The target is pyridoxamine 5'-phosphate oxidase from Streptomyces.

Target sequence: MSHAGHQSSQSSVPAAAPTSSASAPAHGLAATGPRRTVELTGAQALSLLGGVSLGRIVFTQRALPAVRPVNHLLDLGQIVIRTHQDSDLFAQARHHGDRGVVVAYQADDIDPLTHLGWSVVATGYCRPVTDPDALMRYQQLIRPWSDRVTDGAVRIRPHLVTGIRLTV

Starting minibinder sequence: MDPNLVLIELSSDPEKALELQKKAVKQFEEKGVDNYVFFYDLKTKKYNVSYSRPSPDTKIDLS

Folding the sequences together gives this model.
């Protein structure tokens, strides 16, 4: 009973402490115990969301949920993203006037190997950025997600922010 | 703070949540609710809908 059938670099890799990259790629060792879930306060969750720049906006398009990955920043407690002014999201945000369109926004930082980290969801109203100086500033600060032109921006005012942390 | 922004927890079961989502959309159409989002909340482990009431009289009942 050996690693017969694998290539020449056989790995009876010793069980190392769980430091990331050294783990053998053989059949993974499902030796880690169950992850613990810790609830975050709204303030903790929003602070974590502000510490990353990639998220997903969830909105309604033709009565169905739509999800779009975007880059964001947190400015004065509001989540700001760039969008195309011809987008359905931007049109919906304008359509609902001062109130704005109801959206959810999700961000996380989860290690793809251990699945530890955190995940946050914010819900609230999404409104266009109309101040030209603010728009210009956001276009310089927020990296576009893709090469599509994003000549507008929207702000999401969090009404409810929830989140969890996954730890050992 | 907008008192017209309402959250309804649907279900932790995806099949029941889909049934409730269909019921919700039907009532939204009937009662003029056109500002809503469905999402999943990892904290509660439930599907949800948040919607904006067009008037204080708007009632959505998914029971």
């Amino acid at each position: 009973m050996s690693h017969a059938g694998h290539q020449s670099s056989q790995s009876s890799v010793p069980a190392a402490a769980p430091t990331s990259s050294a783990s053998a790629p053989a059949h993974g060792l499902a030796a880690t115990g169950p992850r613990r879930t810790v609830e975050l306060t709204g303030a903790q969750a929003l602070s974590l969301l502000g510490g990353v720049s990639l998220g997903r906006i969830v909105f309604t398009q033709r009565a169905l949920p739509a999800v779009r990955p975007v880059n964001h920043l947190l400015d004065l407690g509001q989540i700001v993203i760039r969008t195309h002014q011809d987008s359905d999201l931007f049109a919906q945000a304008r359509h609902h006037g001062d109130r704005g369109v109801v959206v959810a926004y999700q961000a996380d930082d989860i290690d793809p190997l251990t699945h530890l980290g955190w995940s946050v969801v914010a819900t609230g109203y999404c409104r266009p950025v109309t101040d030209p100086d603010a728009l210009m500033r956001y276009q310089q600060l927020i990296r576009p997600w893709s090469d599509r032109v994003t000549d507008g921006a929207v702000r999401i005012r969090p009404h409810l922010v929830t989140g969890i942390r996954l730890t050992v | 703070m907008d008192p017209n922004l309402v959250l309804i927890e649907l279900s932790s079961d995806p099949e029941k949540a889909l049934e409730l989502q269909k019921k919700a959309v039907k009532q939204f159409e009937e009662k003029g609710v056109d500002n809503y989002v469905f999402f999943y909340d990892l904290k509660t482990k439930k599907y949800n809908v948040s919607y904006s009431r067009p008037s204080p009289d708007t009632k959505i009942d998914l029971s």

All structures and binding effects described here are predicted by computation, not measured in a laboratory.

## Tyrosine at 21, valine at 50

What happens when the starting binder takes the swaps Q21Y+S50V? The candidate comes out far ahead in the prediction and becomes the running best. In the binder's helix, Q21 only grazes target P65, whereas Y21 hydrogen-bonds to the backbone of target A63. On the third strand, V50 rests against target V102 and T123, which the smaller, polar serine hardly reaches. Other contacts form, though binder D2 loses its salt bridge to target R99. Either swap could explain the gain.

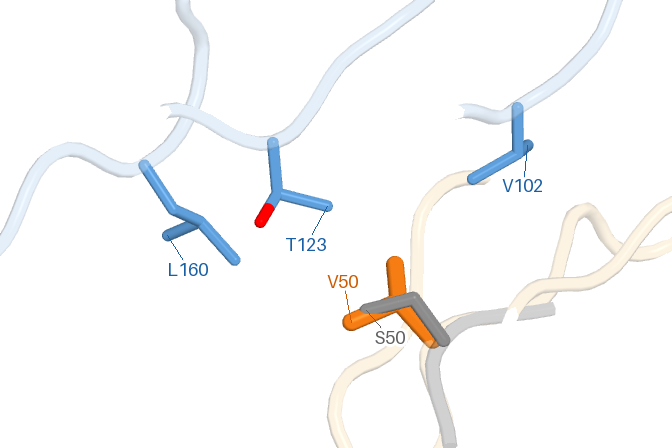
S50V beside target V102, T123 and L160, with the old side chain gray, the new one orange and the target's residues blue. Only one of the repeated predictions is pictured each time, with dashes for its possible hydrogen bonds; the text goes by what most predictions agree on, which may be fewer bonds.

## Proline at 42

How does L42P fare in a binder loop? It ranks higher and is carried forward. Both leucine and proline lie against target I164, so the contacts leave the gain unexplained. Proline may stiffen the loop in a useful shape.

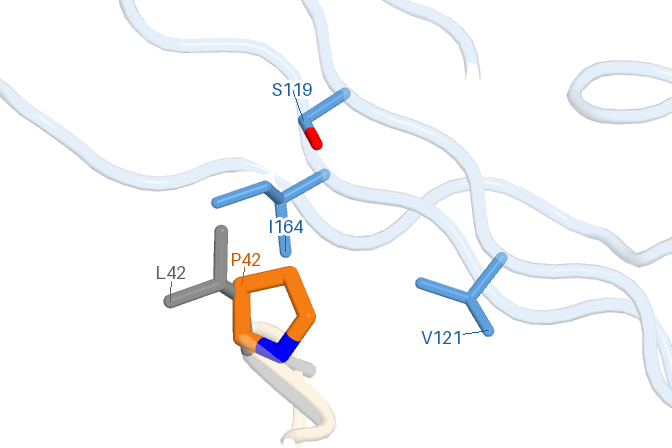
L42P with target S119, V121 and I164.

## Phenylalanine at 21

Can Y21F stand in for the binder's tyrosine? The candidate ranks far lower, with no reliable bound arrangement. Phenylalanine keeps the ring but lacks the hydroxyl, which suggests that the hydrogen bond to target A63 matters.

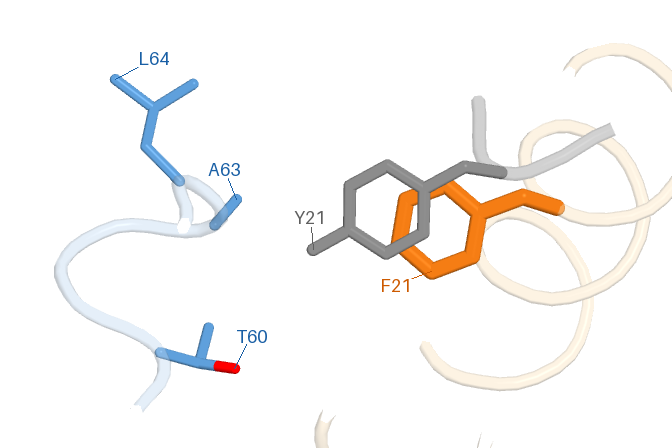
Y21F near target T60, A63 and L64.

## Lysine at 14

What does P14K do in the binder's helix? It comes out ahead in the prediction and joins the running best. Neither residue holds a steady target contact, and binder Y36 loses its contact with target A63, so the interface offers no explanation. Lysine may suit the helix better.

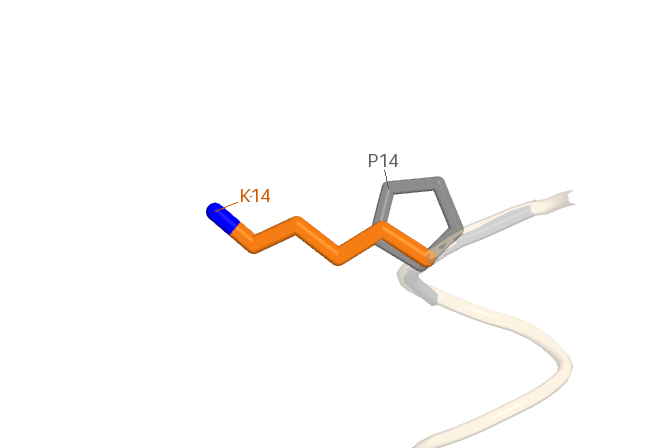
P14K, with no target residue close enough to draw.

## Leucine at 35

Does the binder loop accept N35L? This candidate falls far behind in the prediction, and its placement becomes uncertain. N35 nestles against target H96, V101 and V102 and hydrogen-bonds to the backbone of G100 and V102. Leucine is similar in size, but its side chain cannot hydrogen-bond, the likely cause.

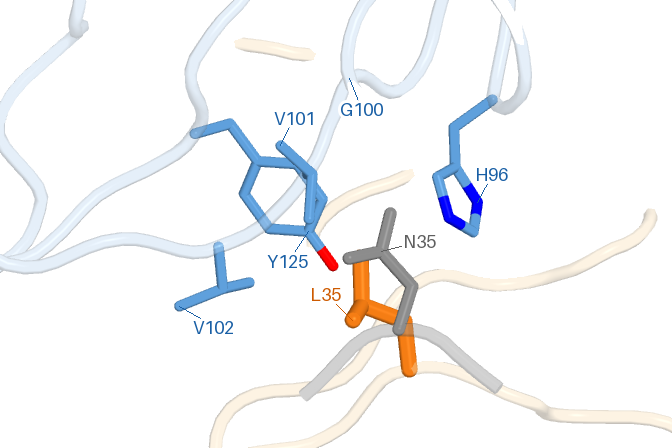
N35L among target H96, G100, V101, V102 and Y125.

## Glutamine at 21

What if Y21Q restores the binder's original residue? The result ranks far lower. Glutamine makes no lasting target contact, the bond to target A63 disappears, and binder F39 loses touch with target A104. Tyrosine therefore contributes in its own right, probably because its long, rigid side chain positions a polar group where glutamine does not.

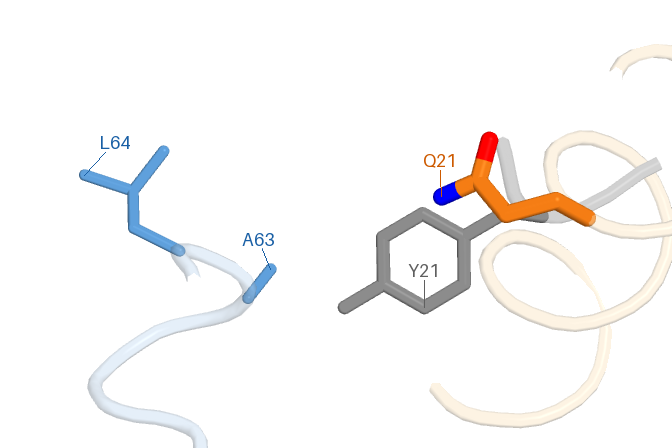
Y21Q beside target A63 and L64.

## Lysine at 5

How does the binder's first strand respond to L5K? The candidate comes out far behind in the prediction, without a dependable docking position. L5 sits against target V102, Y125 and H159, and a charged side chain probably suits this largely nonpolar patch poorly.

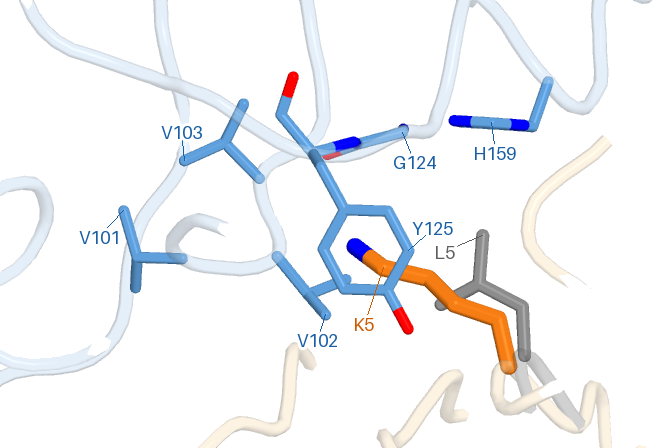
L5K laid onto the earlier design's pose, near target V102, Y125 and H159.

## Glutamate at 37, valine at 53

Where does V37E+R53V land? It ranks far lower, and the model cannot settle on a complex. On the binder's second strand, V37 fits against target V58, V102 and V103, where glutamate would bury a charge among valines. In a binder loop, R53 bonds to target R99 through its backbone, which valine could in principle preserve. V37E is the likelier cause, but neither swap is tested alone.

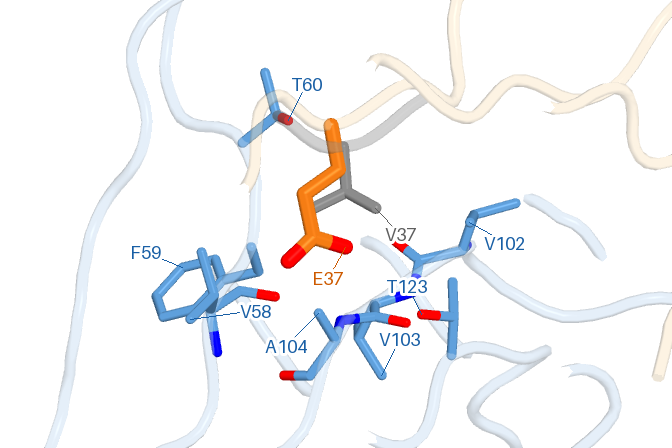
V37E laid onto the earlier design's pose, near target V58, V102 and V103.

## Glutamine at 36

What comes of Y36Q on the binder's second strand? It ranks lower than the running best. The backbone hydrogen bond to target T60 survives, but glutamine does not lean on T60 as the tyrosine does. The ring's broad surface seems to add something to the backbone pairing.

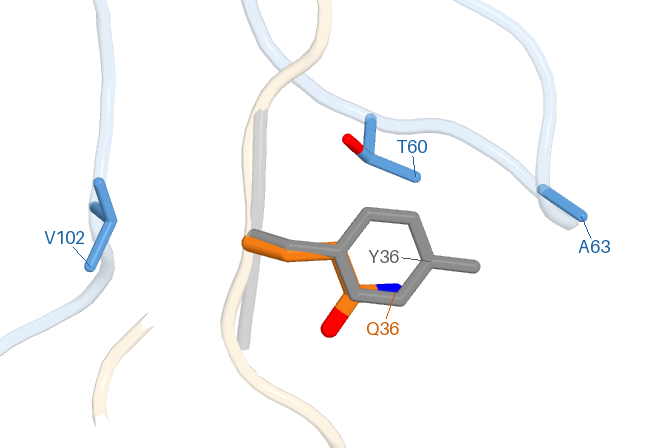
Y36Q with target T60, A63 and V102.

## Leucine at 21

Would Y21L serve in the binder's helix? It comes out far behind in the prediction, with no trustworthy placement. Leucine offers nonpolar bulk but no side-chain partner for the backbone of target A63. As with phenylalanine, bulk alone appears insufficient.

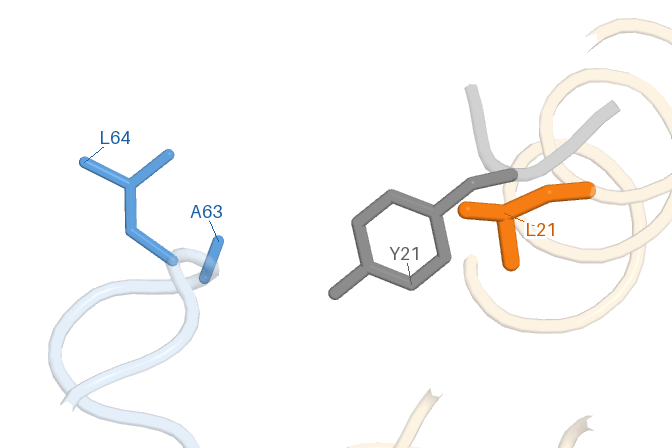
Y21L next to target A63 and L64.

## Threonine at 39

What does F39T change on the binder's second strand? The candidate ranks about level, and the running best keeps F39. Phenylalanine covers target A104, V121 and T123, which threonine only brushes. Binder K43 also leaves target T162, but binder V37 gains target F59 and binder P42 gains target V121, perhaps making up the difference.

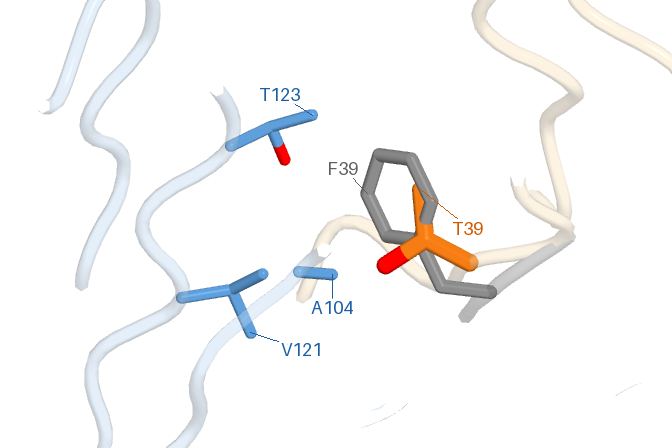
F39T facing target A104, V121 and T123.

## Glutamate at 7

How does L7E turn out on the binder's first strand? It ranks far lower, and no convincing complex emerges. L7 only skims target L160, too little contact to explain the drop. The leucine may support the binder's own fold, or a charge may be unwelcome nearby.

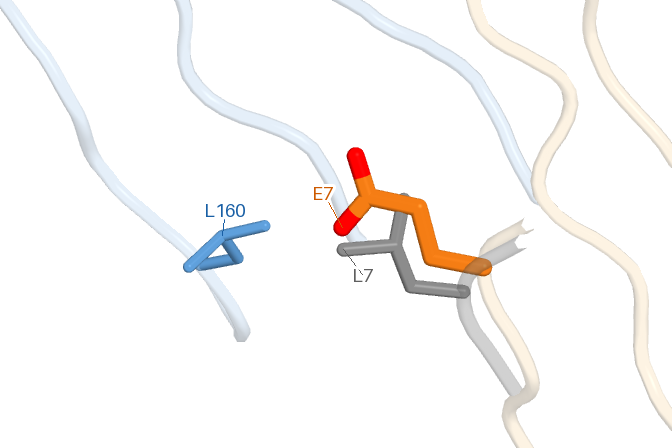
L7E near target L160.

## Isoleucine at 43, proline at 46

What follows from K43I+K46P? The pair comes out behind in the prediction. Binder K43 lies along target E39, T162 and I164, while isoleucine keeps only I164. Binder N4 and D41 also lose packing contacts, although binder V37 gains one. Position 46 has no steady target contact either way, but proline could distort the binder's third strand. The two effects cannot be separated.

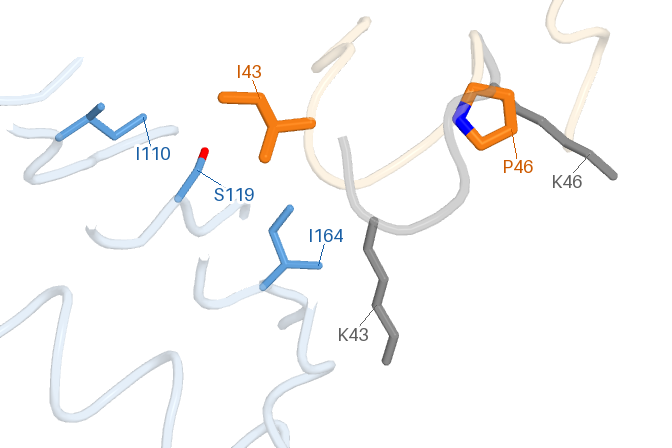
K43I+K46P near target I110, S119 and I164, with the old binder laid onto the new pose.

## Aspartate at 1

Does M1D matter at the binder's tip? It comes out roughly even in the prediction and is not kept. Both residues merely graze target H159. Binder N4 loses contact with target R99, and binder V50 with target T123, at no evident cost.

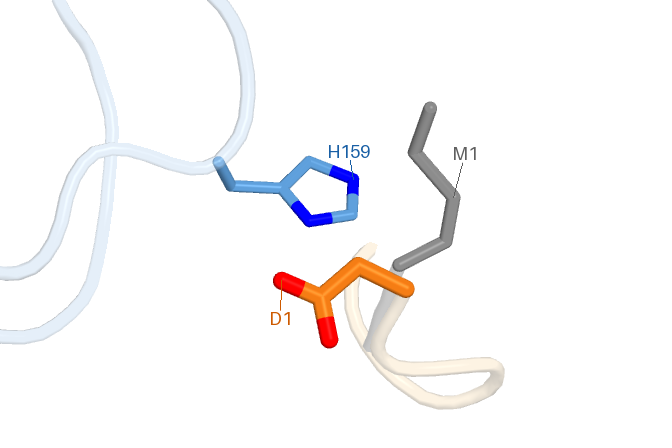
M1D beside target H159.

## Glycine at 34, valine at 52

How does the binder take D34G+S52V? The candidate ranks far lower, its position on the target unresolved. In a loop, D34 has only glancing contact with target H95 and H96. On the third strand, S52 hydrogen-bonds to target R99 and Y125, and valine lacks its hydroxyl. That loss is a plausible cause, though glycine might also loosen the loop holding binder N35.

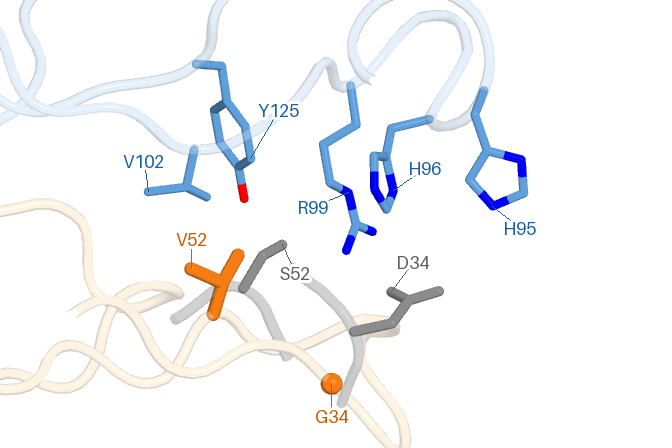
D34G+S52V laid onto the earlier design's pose, with target H95, H96, R99, V102 and Y125.

## Tyrosine at 5, tryptophan at 39

What is the effect of L5Y+F39W? It comes out far behind in the prediction and yields no reliable complex. Binder L5 already meets target V102, Y125 and H159, and binder F39 meets target A104, V121 and T123. Larger side chains may crowd these sites, though either swap could be responsible.

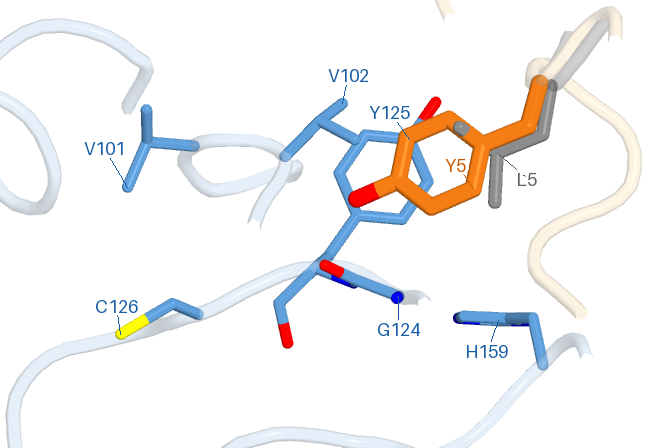
L5Y laid onto the earlier design's pose, near target V102, Y125 and H159.

## Arginine at 21, lysine at 34

Where does Y21R+D34K place? It ranks far lower. Binder R21 only brushes target P65 and makes no bond to A63, while binder K34 just reaches target H96. Binder V25 gains contact with target A63, and binder V50 loses target T123. Losing tyrosine fits the other results at 21, but D34K may contribute.

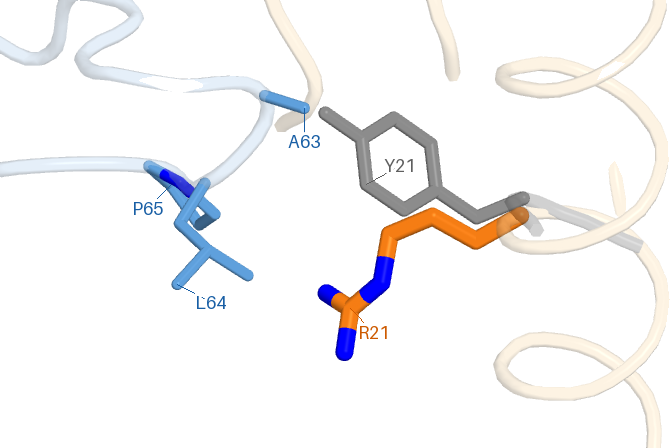
Y21R with target A63, L64 and P65.

## What the predictions favor

The best design overall carries Q21Y+S50V+L42P+P14K. It ranks far higher than the start, and its interface is predicted with confidence.

Final sequence: MDPNLVLIELSSDKEKALELYKKAVKQFEEKGVDNYVFFYDPKTKKYNVVYSRPSPDTKIDLS

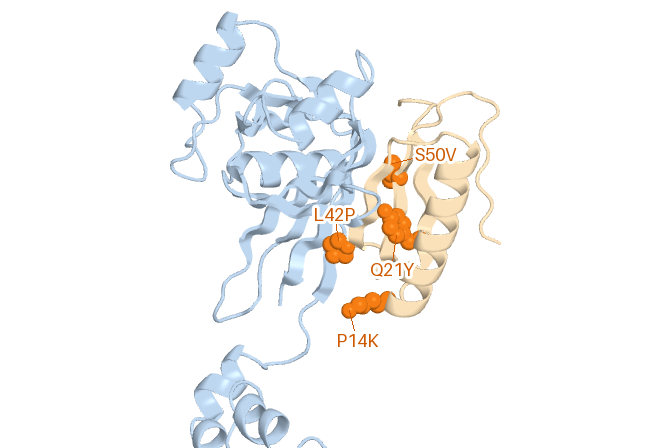
The final complex, with the target pale blue, the binder pale orange and the side chains that differ from the start as orange spheres.

The predictions favor a binder that pairs nonpolar contacts with well-placed hydrogen bonds. Binder L5, V37 and V50 surround target V102 with moderately sized nonpolar side chains. Binder Y21 bonds to the backbone of target A63, and every replacement tried ranks far lower. Binder N35 supplies an amide for the backbone of target G100 and V102, and binder Y36 lays a ring against target T60. A small hydroxyl at binder 52, toward target R99 and Y125, and lysine at 43, along target E39, T162 and I164, also look useful, though both are changed only in pairs.

Proline at binder 42 and lysine at 14 are favored, possibly for shaping the binder itself, while 39 tolerates threonine and 1 tolerates aspartate. The predictions argue against lysine at 5, glutamate at 7 and losing the hydrogen-bonding groups at 21 or 35. With less certainty, they also disfavor a charge at 37 and larger rings at 5 and 39.